Replacing side chains on a minibinder for a phage tail protein

A methionine, its hydrophobic side chain set among glutamates, marks the site on this phage tail protein. Strands, loops and a short helical stretch make up the surface facing a 66-residue minibinder with two helices. All structures here are computer models, and the effects on binding are predicted from them rather than measured.

Target sequence: MFKFKGISSNDMKVIAVEENFIAKASLLVESINIDGKDGEDFIEHGYGSVEKDIELQILDVSKIDNIIAWLNGPGELEFNNRITKARFYNGYDVDRFVTLKKAEVSYIRDPFWYETNDEYDVVTTTVLNGGNIYSKPLIKLTGNGTVDITINGVRFTYTFTDPYVEIDCEEMTEKYDGLSRSRNIEIGLEYPKLNTGINEIILHSGTCIIEMKRKDRWL

Starting binder sequence: MTKKEKKREVRYNLRDGLRRVYREYREEVKEAMKTGDKKLLRKADKNYIKSEKAVFKEAKKAWKAV

Predicted complex (target, then binder):
């Protein structure tokens, strides 16, 4: 069972081959050509989008038009209590739908599955990333004055001009109630990340409550 | 400009560069999906990784120059 755009495959009377959702993201390889010489050097690493064809069994042929409209374009894909962004696109054979009650549809998804938990948790000296790859957390600091903090080896200071700030480590932003507070942070070029497993937090000076959305994620 | 102000500008330029590179990637993926050509999707992935690394490289260079 999966969900797409918030609609369950059970409600659409569709069964998918679950192995097509389990496939890992492909490692990207980058070719570099050197002027005046033949050959390729490969440099690389990132995780690219996952592209697969999904085999569907249709249990109710009266829903074929709804299924075609549903599995089209971008949306949130949920599988095995994890969520990612995905897009379904053309490749339908309507004759095969009606005759065999089967379809093969193509989809592309982001390389990472995310935990559906989006609540802030209070953290003090450690935080556990339960994913199988590093994450970029949301951090909420509540306090006053200036605080000096290290999270997983990344040190920064924040000076409060408001009761709290939200720091988005993926977007590299600092906001109070949606308003920028980027002038209040002193930080290098890299924001905190959470490695898999236990990550250390050090409050060097000042007093604040530290809360995090860990953004645990899986390949 | 002070050192502090120069460093903050480098950080802003990095952030804006990363956002631009990601936006361009999403547009390339959207265009590739219209055709169904899997080679265009792989090209978009490669362009994104290369451009992201270039933006970080320039930011680190600018940071050292401050």
């Amino acid at each position: 069972m999966f969900k797409f755009k918030g609609i369950s495959s059970n409600d659409m009377k569709v069964i998918a081959v679950e192995e097509n959702f389990i496939a890992k993201a492909s490692l990207l390889v980058e070719s570099i050509n050197i002027d005046g010489k033949d050959g390729e050097d490969f440099i690389e690493h990132g995780y690219g989008s996952v592209e697969k064809d999904i085999e569907l069994q249709i249990l109710d042929v009266s829903k074929i038009d709804n299924i075609i409209a549903w599995l089209n374009g971008p949306g949130e894909l949920e599988f095995n209590n994890r969520i990612t962004k995905a897009r379904f696109y053309n490749g339908y054979d309507v004759d095969r739908f009606v005759t065999l009650k089967k379809a093969e549809v193509s989809y592309i998804r982001d390389p990472f599955w995310y935990e559906t938990n989006d609540e802030y948790d209070v953290v003090t000296t450690t935080v556990l990333n339960g994913g199988n790859i590093y994450s970029k957390p949301l951090i909420k600091l509540t306090g006053n004055g200036t605080v000096d903090i290290t999270i997983n080896g990344v040190r920064f200071t924040y000076t409060f001009t408001d009761p709290y700030v939200e720091i988005d480590c993926e977007e590299m932003t600092e906001k109070y109630d949606g308003l920028s507070r980027s002038r209040n942070i002193e930080i290098g070029l890299e924001y905190p990340k959470l490695n898999t497993g236990i990550n250390e937090i050090i409050l060097h000076s000042g007093t604040c409550i530290i809360e995090m959305k860990r953004k645990d994620r899986w390949l | 400009m002070t050192k502090k102000e120069k460093k903050r500008e480098v950080r802003y330029n990095l952030r804006d560069g990363l956002r631009r590179v990601y936006r361009e990637y999403r547009e390339e993926v959207k265009e590739a999906m219209k055709t169904g050509d899997k080679k265009l999707l792989r090209k978009a992935d490669k362009n994104y990784i290369k451009s992201e690394k270039a933006v970080f490289k320039e930011a680190k260079k600018a940071w050292k120059a401050v």

On the binder's first helix, Leu14 and Arg15 rest against that methionine, target Met172, while Arg19 pairs with target Glu171. The starting binder serves as the current lead until a mutant surpasses it, and only then are replacements carried forward.

What does Y12N/R15Y/A59L do to the starting binder? The modelled interface deteriorates sharply. In the current lead, binder Tyr12 and Arg15 lie against target Ser182 and Met172 respectively, while Ala59, on the second helix, grazes target Leu189. The mutant cannot be placed reliably, so its new contacts are unknown and no single replacement can be blamed.

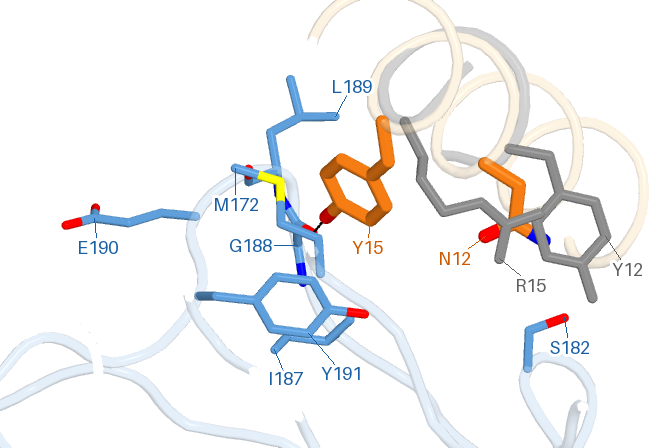
R15Y and Y12N near target Met172 and Ser182, with old side chains gray, new ones orange and target residues blue. Here and below, any dashes link polar atoms that lie close in one sampled model; a bond that most other predictions lack is treated as absent in the text.

How does exchanging basic residues in R8K/K53R turn out? The modelled interface deteriorates. Binder Arg8 normally leans on target Arg183 despite their shared charge, and Lys53 brushes target Glu30 and His45. Each replacement preserves charge, yet no dependable pose emerges, suggesting that side-chain shape matters at one position or both.

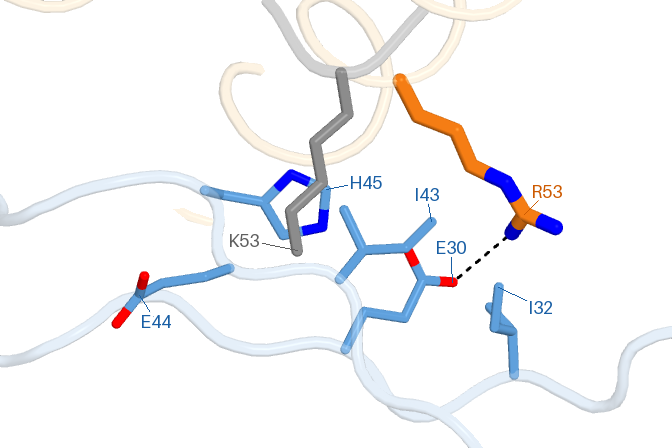
K53R beside target Glu30, Glu44 and His45.

What follows from K4R/M33R/K38P? This mutant's modelled interface also deteriorates, leaving its placement uncertain. Binder Lys4 and Lys38 ordinarily form salt bridges to target Glu186 and Glu51, and Met33 covers target Tyr89 and Ile108. A charge at that hydrophobic patch or a proline in the second helix could be costly, but their effects are not separated.

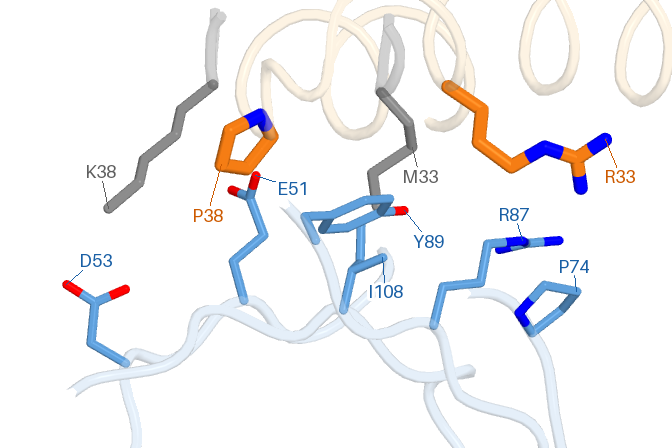
M33R and K38P with target Glu51, Tyr89 and Ile108.

Where does K4P/K50R leave the design? Its modelled interface deteriorates, with no trustworthy arrangement to inspect. Binder Lys50 has no regular partner, whereas Lys4, early in the first helix, pairs with target Glu186. Proline cannot supply that charge, making it the likelier, though unproven, cause.

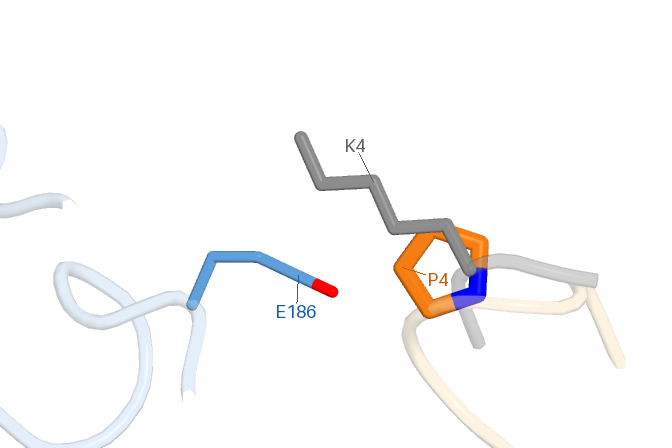
K4P next to target Glu186.

What happens when the second helix takes L41I/D45N/K60R? The modelled interface improves greatly, and this mutant becomes the current lead. Binder Ile41 packs against target Glu51, which leucine only skimmed. Asp45 lay against target Leu28, but Asn45 settles on target Gly48 and hydrogen-bonds to the Ser49 backbone. Arg60, like the lysine before it, hardly reaches target Leu189.

Elsewhere, binder Tyr25 gains a hydrogen bond to the same backbone and Lys38 a salt bridge to target Asp53, while Arg8 and Ile49 lose their packing against target Arg183 and Leu28. A neutral amide, able to donate hydrogen bonds, plausibly suits this loop better than a carboxylate, although D45N is never tested alone.

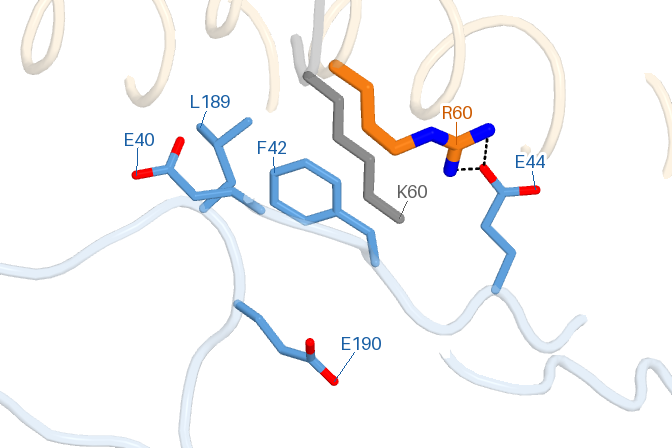
K60R near target Glu40, Phe42 and Leu189.

How does the new lead respond to R11A/Y25F? The modelled interface deteriorates severely, and no pose is convincing. Alanine removes the long binder side chain lying on target Ile187, and phenylalanine lacks the hydroxyl with which Tyr25 can bond to target Ser49. Either loss from the first helix might explain the result.

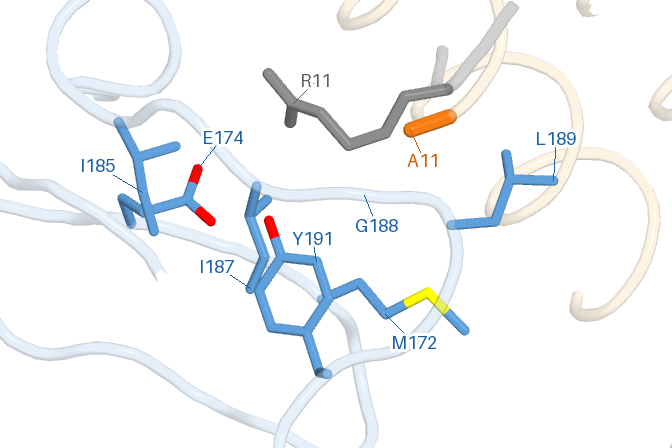
R11A among target Ile187, Leu189 and Tyr191.

What is the effect of K7Y/I41W/E52A? There is a large deterioration in the modelled interface. Binder Trp41 meets target Ile108 instead of Glu51, Ala52 gives up a light touch on target His45 and Gly46, and position 7 stays unengaged. The binder shifts, gaining contacts with target Asp110 and Leu28, but Asn45 leaves target Gly48 and Ser49, and Leu14 leaves target Met172. Tryptophan's bulk may drive that movement.

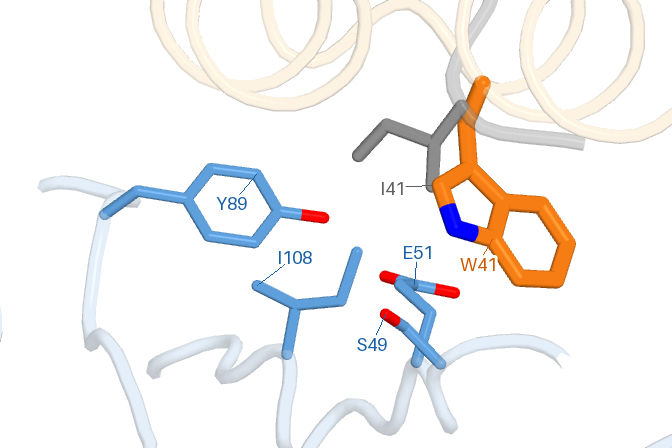
I41W with target Glu51, Tyr89 and Ile108.

How does R26A/K53R/R60K compare? The modelled interface holds about level, so the current lead stays. Binder Ala26 removes a positive charge near target Arg87, and position 53 remains peripheral. Lys60 pairs with target Asp41 and joins binder Phe56 against target Phe42, while Met33 loses target Ile108. These gains and losses may cancel.

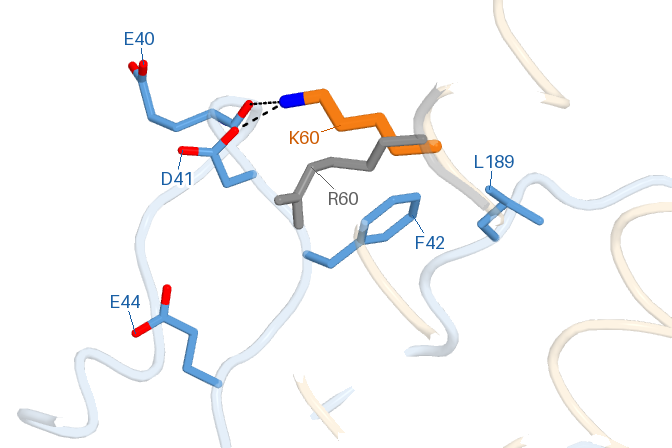
R60K beside target Asp41, Phe42 and Leu189.

What comes of R26K/W63P? The modelled interface deteriorates steeply, and the binder's position is unresolved. Lys26 retains the positive charge that sat near target Arg87. Proline removes the broad ring of binder Trp63 from target Gly188 and Leu189 and may distort the second helix's end, making it the stronger suspect.

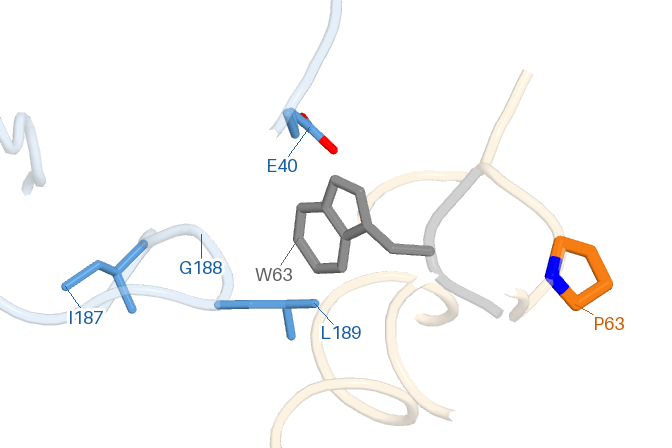
W63P laid onto the earlier design's pose, near target Gly188 and Leu189.

And what of N13D/I49F? The modelled interface is essentially unchanged, and neither replacement is kept. Binder position 13 has no steady partner either way. Phe49 stays on target Gly46 while exchanging Val29 for His45. Binder Asn45 picks up target Leu28 as Ile41 loses its packing against target Glu51. The loop seems to accommodate an aromatic ring without rewarding it.

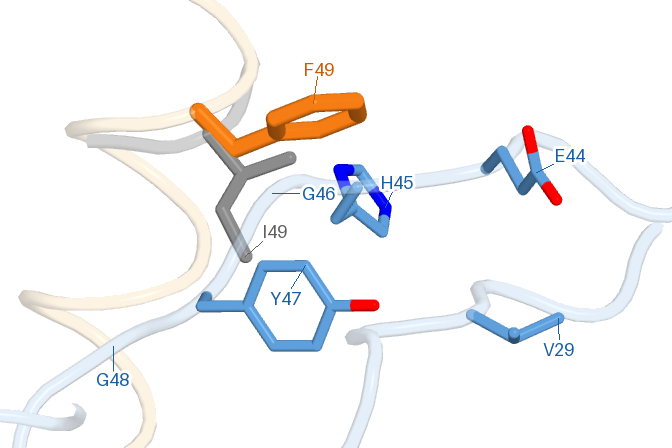
I49F against target Val29, His45 and Gly46.

Which way does Y25L/R42E/R60E move the design? The modelled interface deteriorates greatly. Binder Leu25 cannot reproduce tyrosine's hydrogen bonding to target Ser49. Asn45 also lets go of that loop, and Ile41 of target Glu51. Contacts gained with target Arg183, Asp110 and Leu28 evidently do not compensate. Binder positions 42 and 60 make little or no contact before or after, which points toward Y25L, though added glutamates could also be unwelcome near an acidic surface.

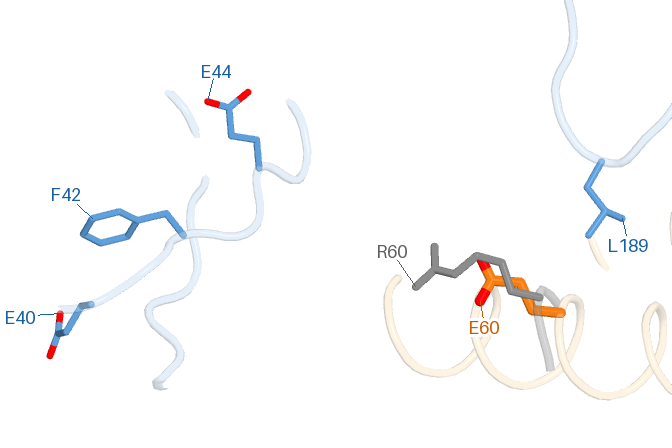
R60E near target Glu40, Glu44 and Leu189.

What does R11K/L18R/Y48F bring? The modelled interface deteriorates. Binder Lys11 only skims target Ile187, where arginine packed, Phe48 loses a faint contact with target Tyr47, and Tyr12 comes off target Ser182. Arg18 trades leucine's glancing contact with target Met172 for a salt bridge and backbone hydrogen bond at Glu170, but approaches the target's positive Lys136. Although binder Phe56 gains target Met172, lost packing and repulsion may outweigh the additions.

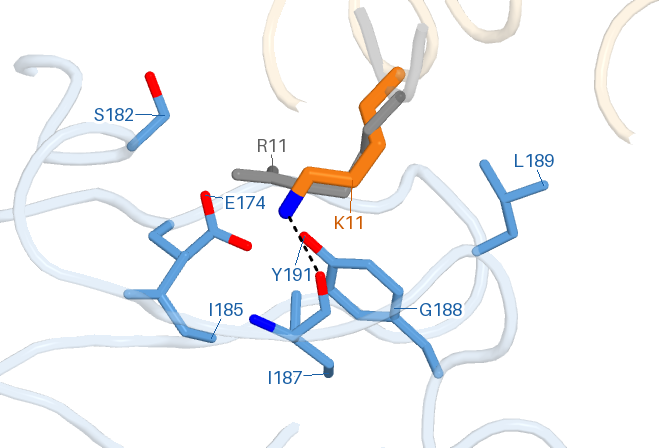
R11K among target Ser182, Ile187 and Tyr191.

How does E52L/W63E fare? Its modelled interface deteriorates markedly, and the binder moves. Leu52 loses glutamate's light contact with target His45 and Gly46. Glu63 scarcely reaches target Leu189, whereas tryptophan covered both it and Gly188. A small charged group is probably a poor substitute on that nonpolar patch, though E52L may contribute.

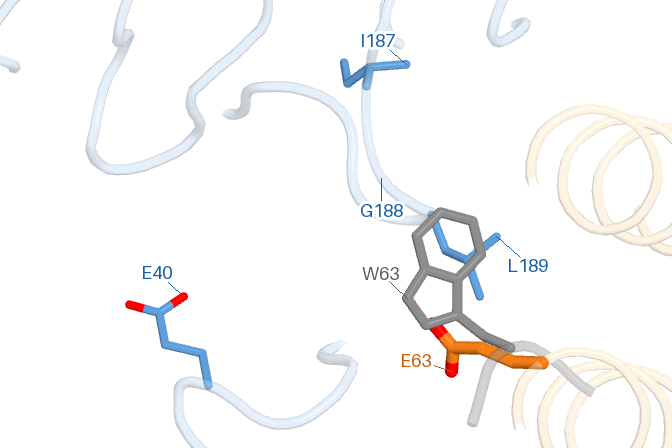
W63E beside target Gly188 and Leu189.

What results from R26A/K38L/N47D? Here the modelled interface deteriorates. Binder Leu38 still lies against target Glu51 but cannot form lysine's salt bridges to Glu51 and Asp53, and nearby binder Ile41 loses its packing. Binder position 47 stays out of contact, and R26A appeared earlier in a neutral mutant, so the missing charge at 38 is the most plausible cause.

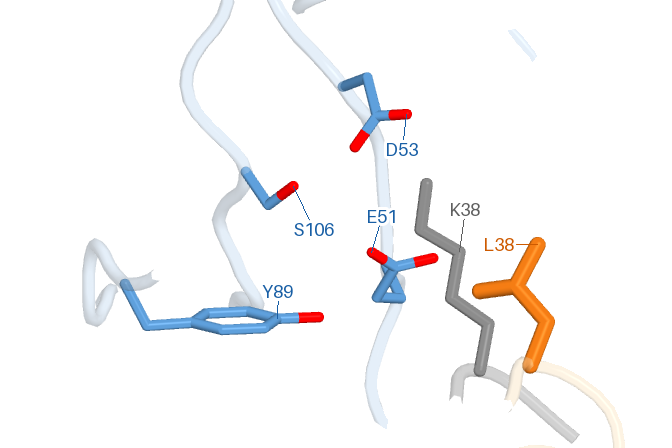
K38L with target Glu51 and Asp53.

What happens when the first helix takes Y12L/M33V? The modelled interface improves, making this mutant the current lead. Binder Leu12 only brushes target Ser182, where tyrosine packed, and Val33 keeps target Tyr89 while giving up Arg87 and Ile108. Those reductions do not explain the gain. However, binder Arg8 now hydrogen-bonds to target Ser182 and rests on Arg183, while binder Arg11 bonds to the Ser182 backbone. Smaller side chains may let the helix settle closer there.

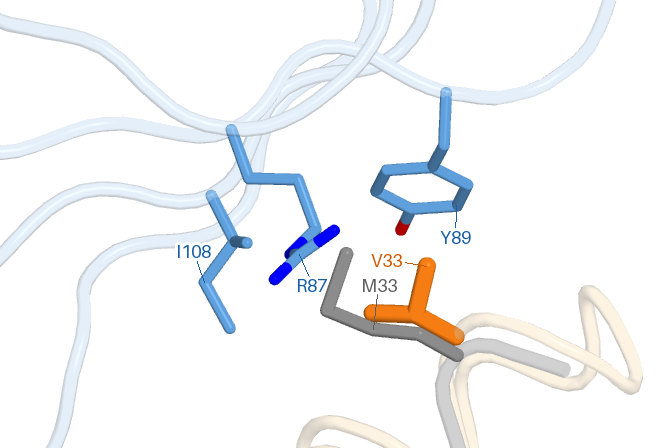
M33V near target Arg87, Tyr89 and Ile108.

How does R8Y/L18Y/E52L affect that lead? The modelled interface deteriorates sharply. Binder Tyr8 retains packing against target Ser182 and Arg183 but loses the hydrogen bond, and Tyr18 makes only glancing contacts. Leu52 forfeits glutamate's bond to the target Gly46 backbone, and Asn45 slips from target Gly48 and Ser49 to Leu28. New packing between binder Phe56 and target Phe42 apparently cannot make up for the lost polar contacts.

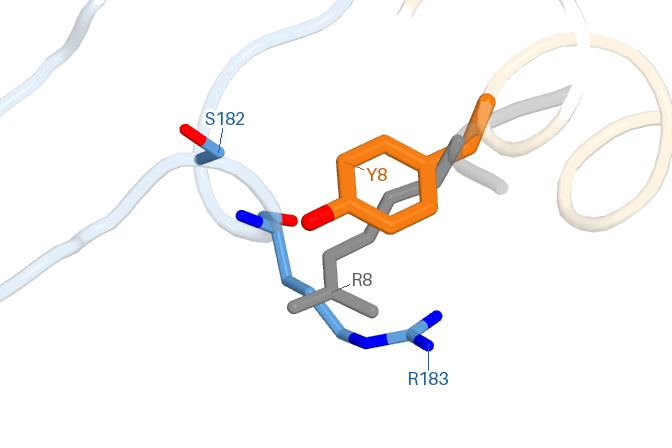
R8Y beside target Ser182 and Arg183.

The best design overall carries Y12L/M33V/L41I/D45N/K60R. Its modelled interface is confidently predicted and greatly improved over the start.

Final binder sequence: MTKKEKKREVRLNLRDGLRRVYREYREEVKEAVKTGDKKLIRKANKNYIKSEKAVFKEARKAWKAV

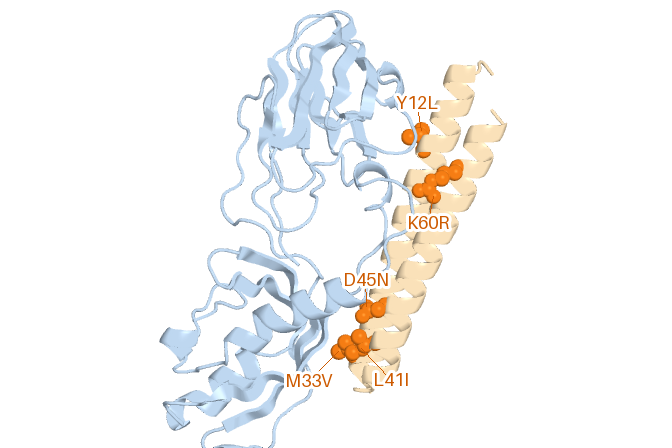
The whole final complex, with the target pale blue, the binder pale orange and side chains that differ from the start as orange spheres.

The predictions favor a binder that hydrogen-bonds to the target's Gly46 to Ser49 loop through a hydroxyl at Tyr25, an amide at Asn45 and a carboxylate at Glu52. Nearby, they favor positive Lys38 facing target Glu51 and Asp53, with compact hydrophobic residues at binder positions 33 and 41. Across the site, binder Arg8 and Arg11 supply long hydrogen-bond donors for target Ser182, Leu14 and Arg15 cover target Met172, and Trp63 lays a broad ring over target Gly188 and Leu189.

Because the replacements come in groups, these preferences remain inferences. The models argue against prolines in the helices, great bulk at binder position 41, loss of the charge at 38 or the ring at 63, and nonpolar substitutes for the side chains that bond to the target's backbone.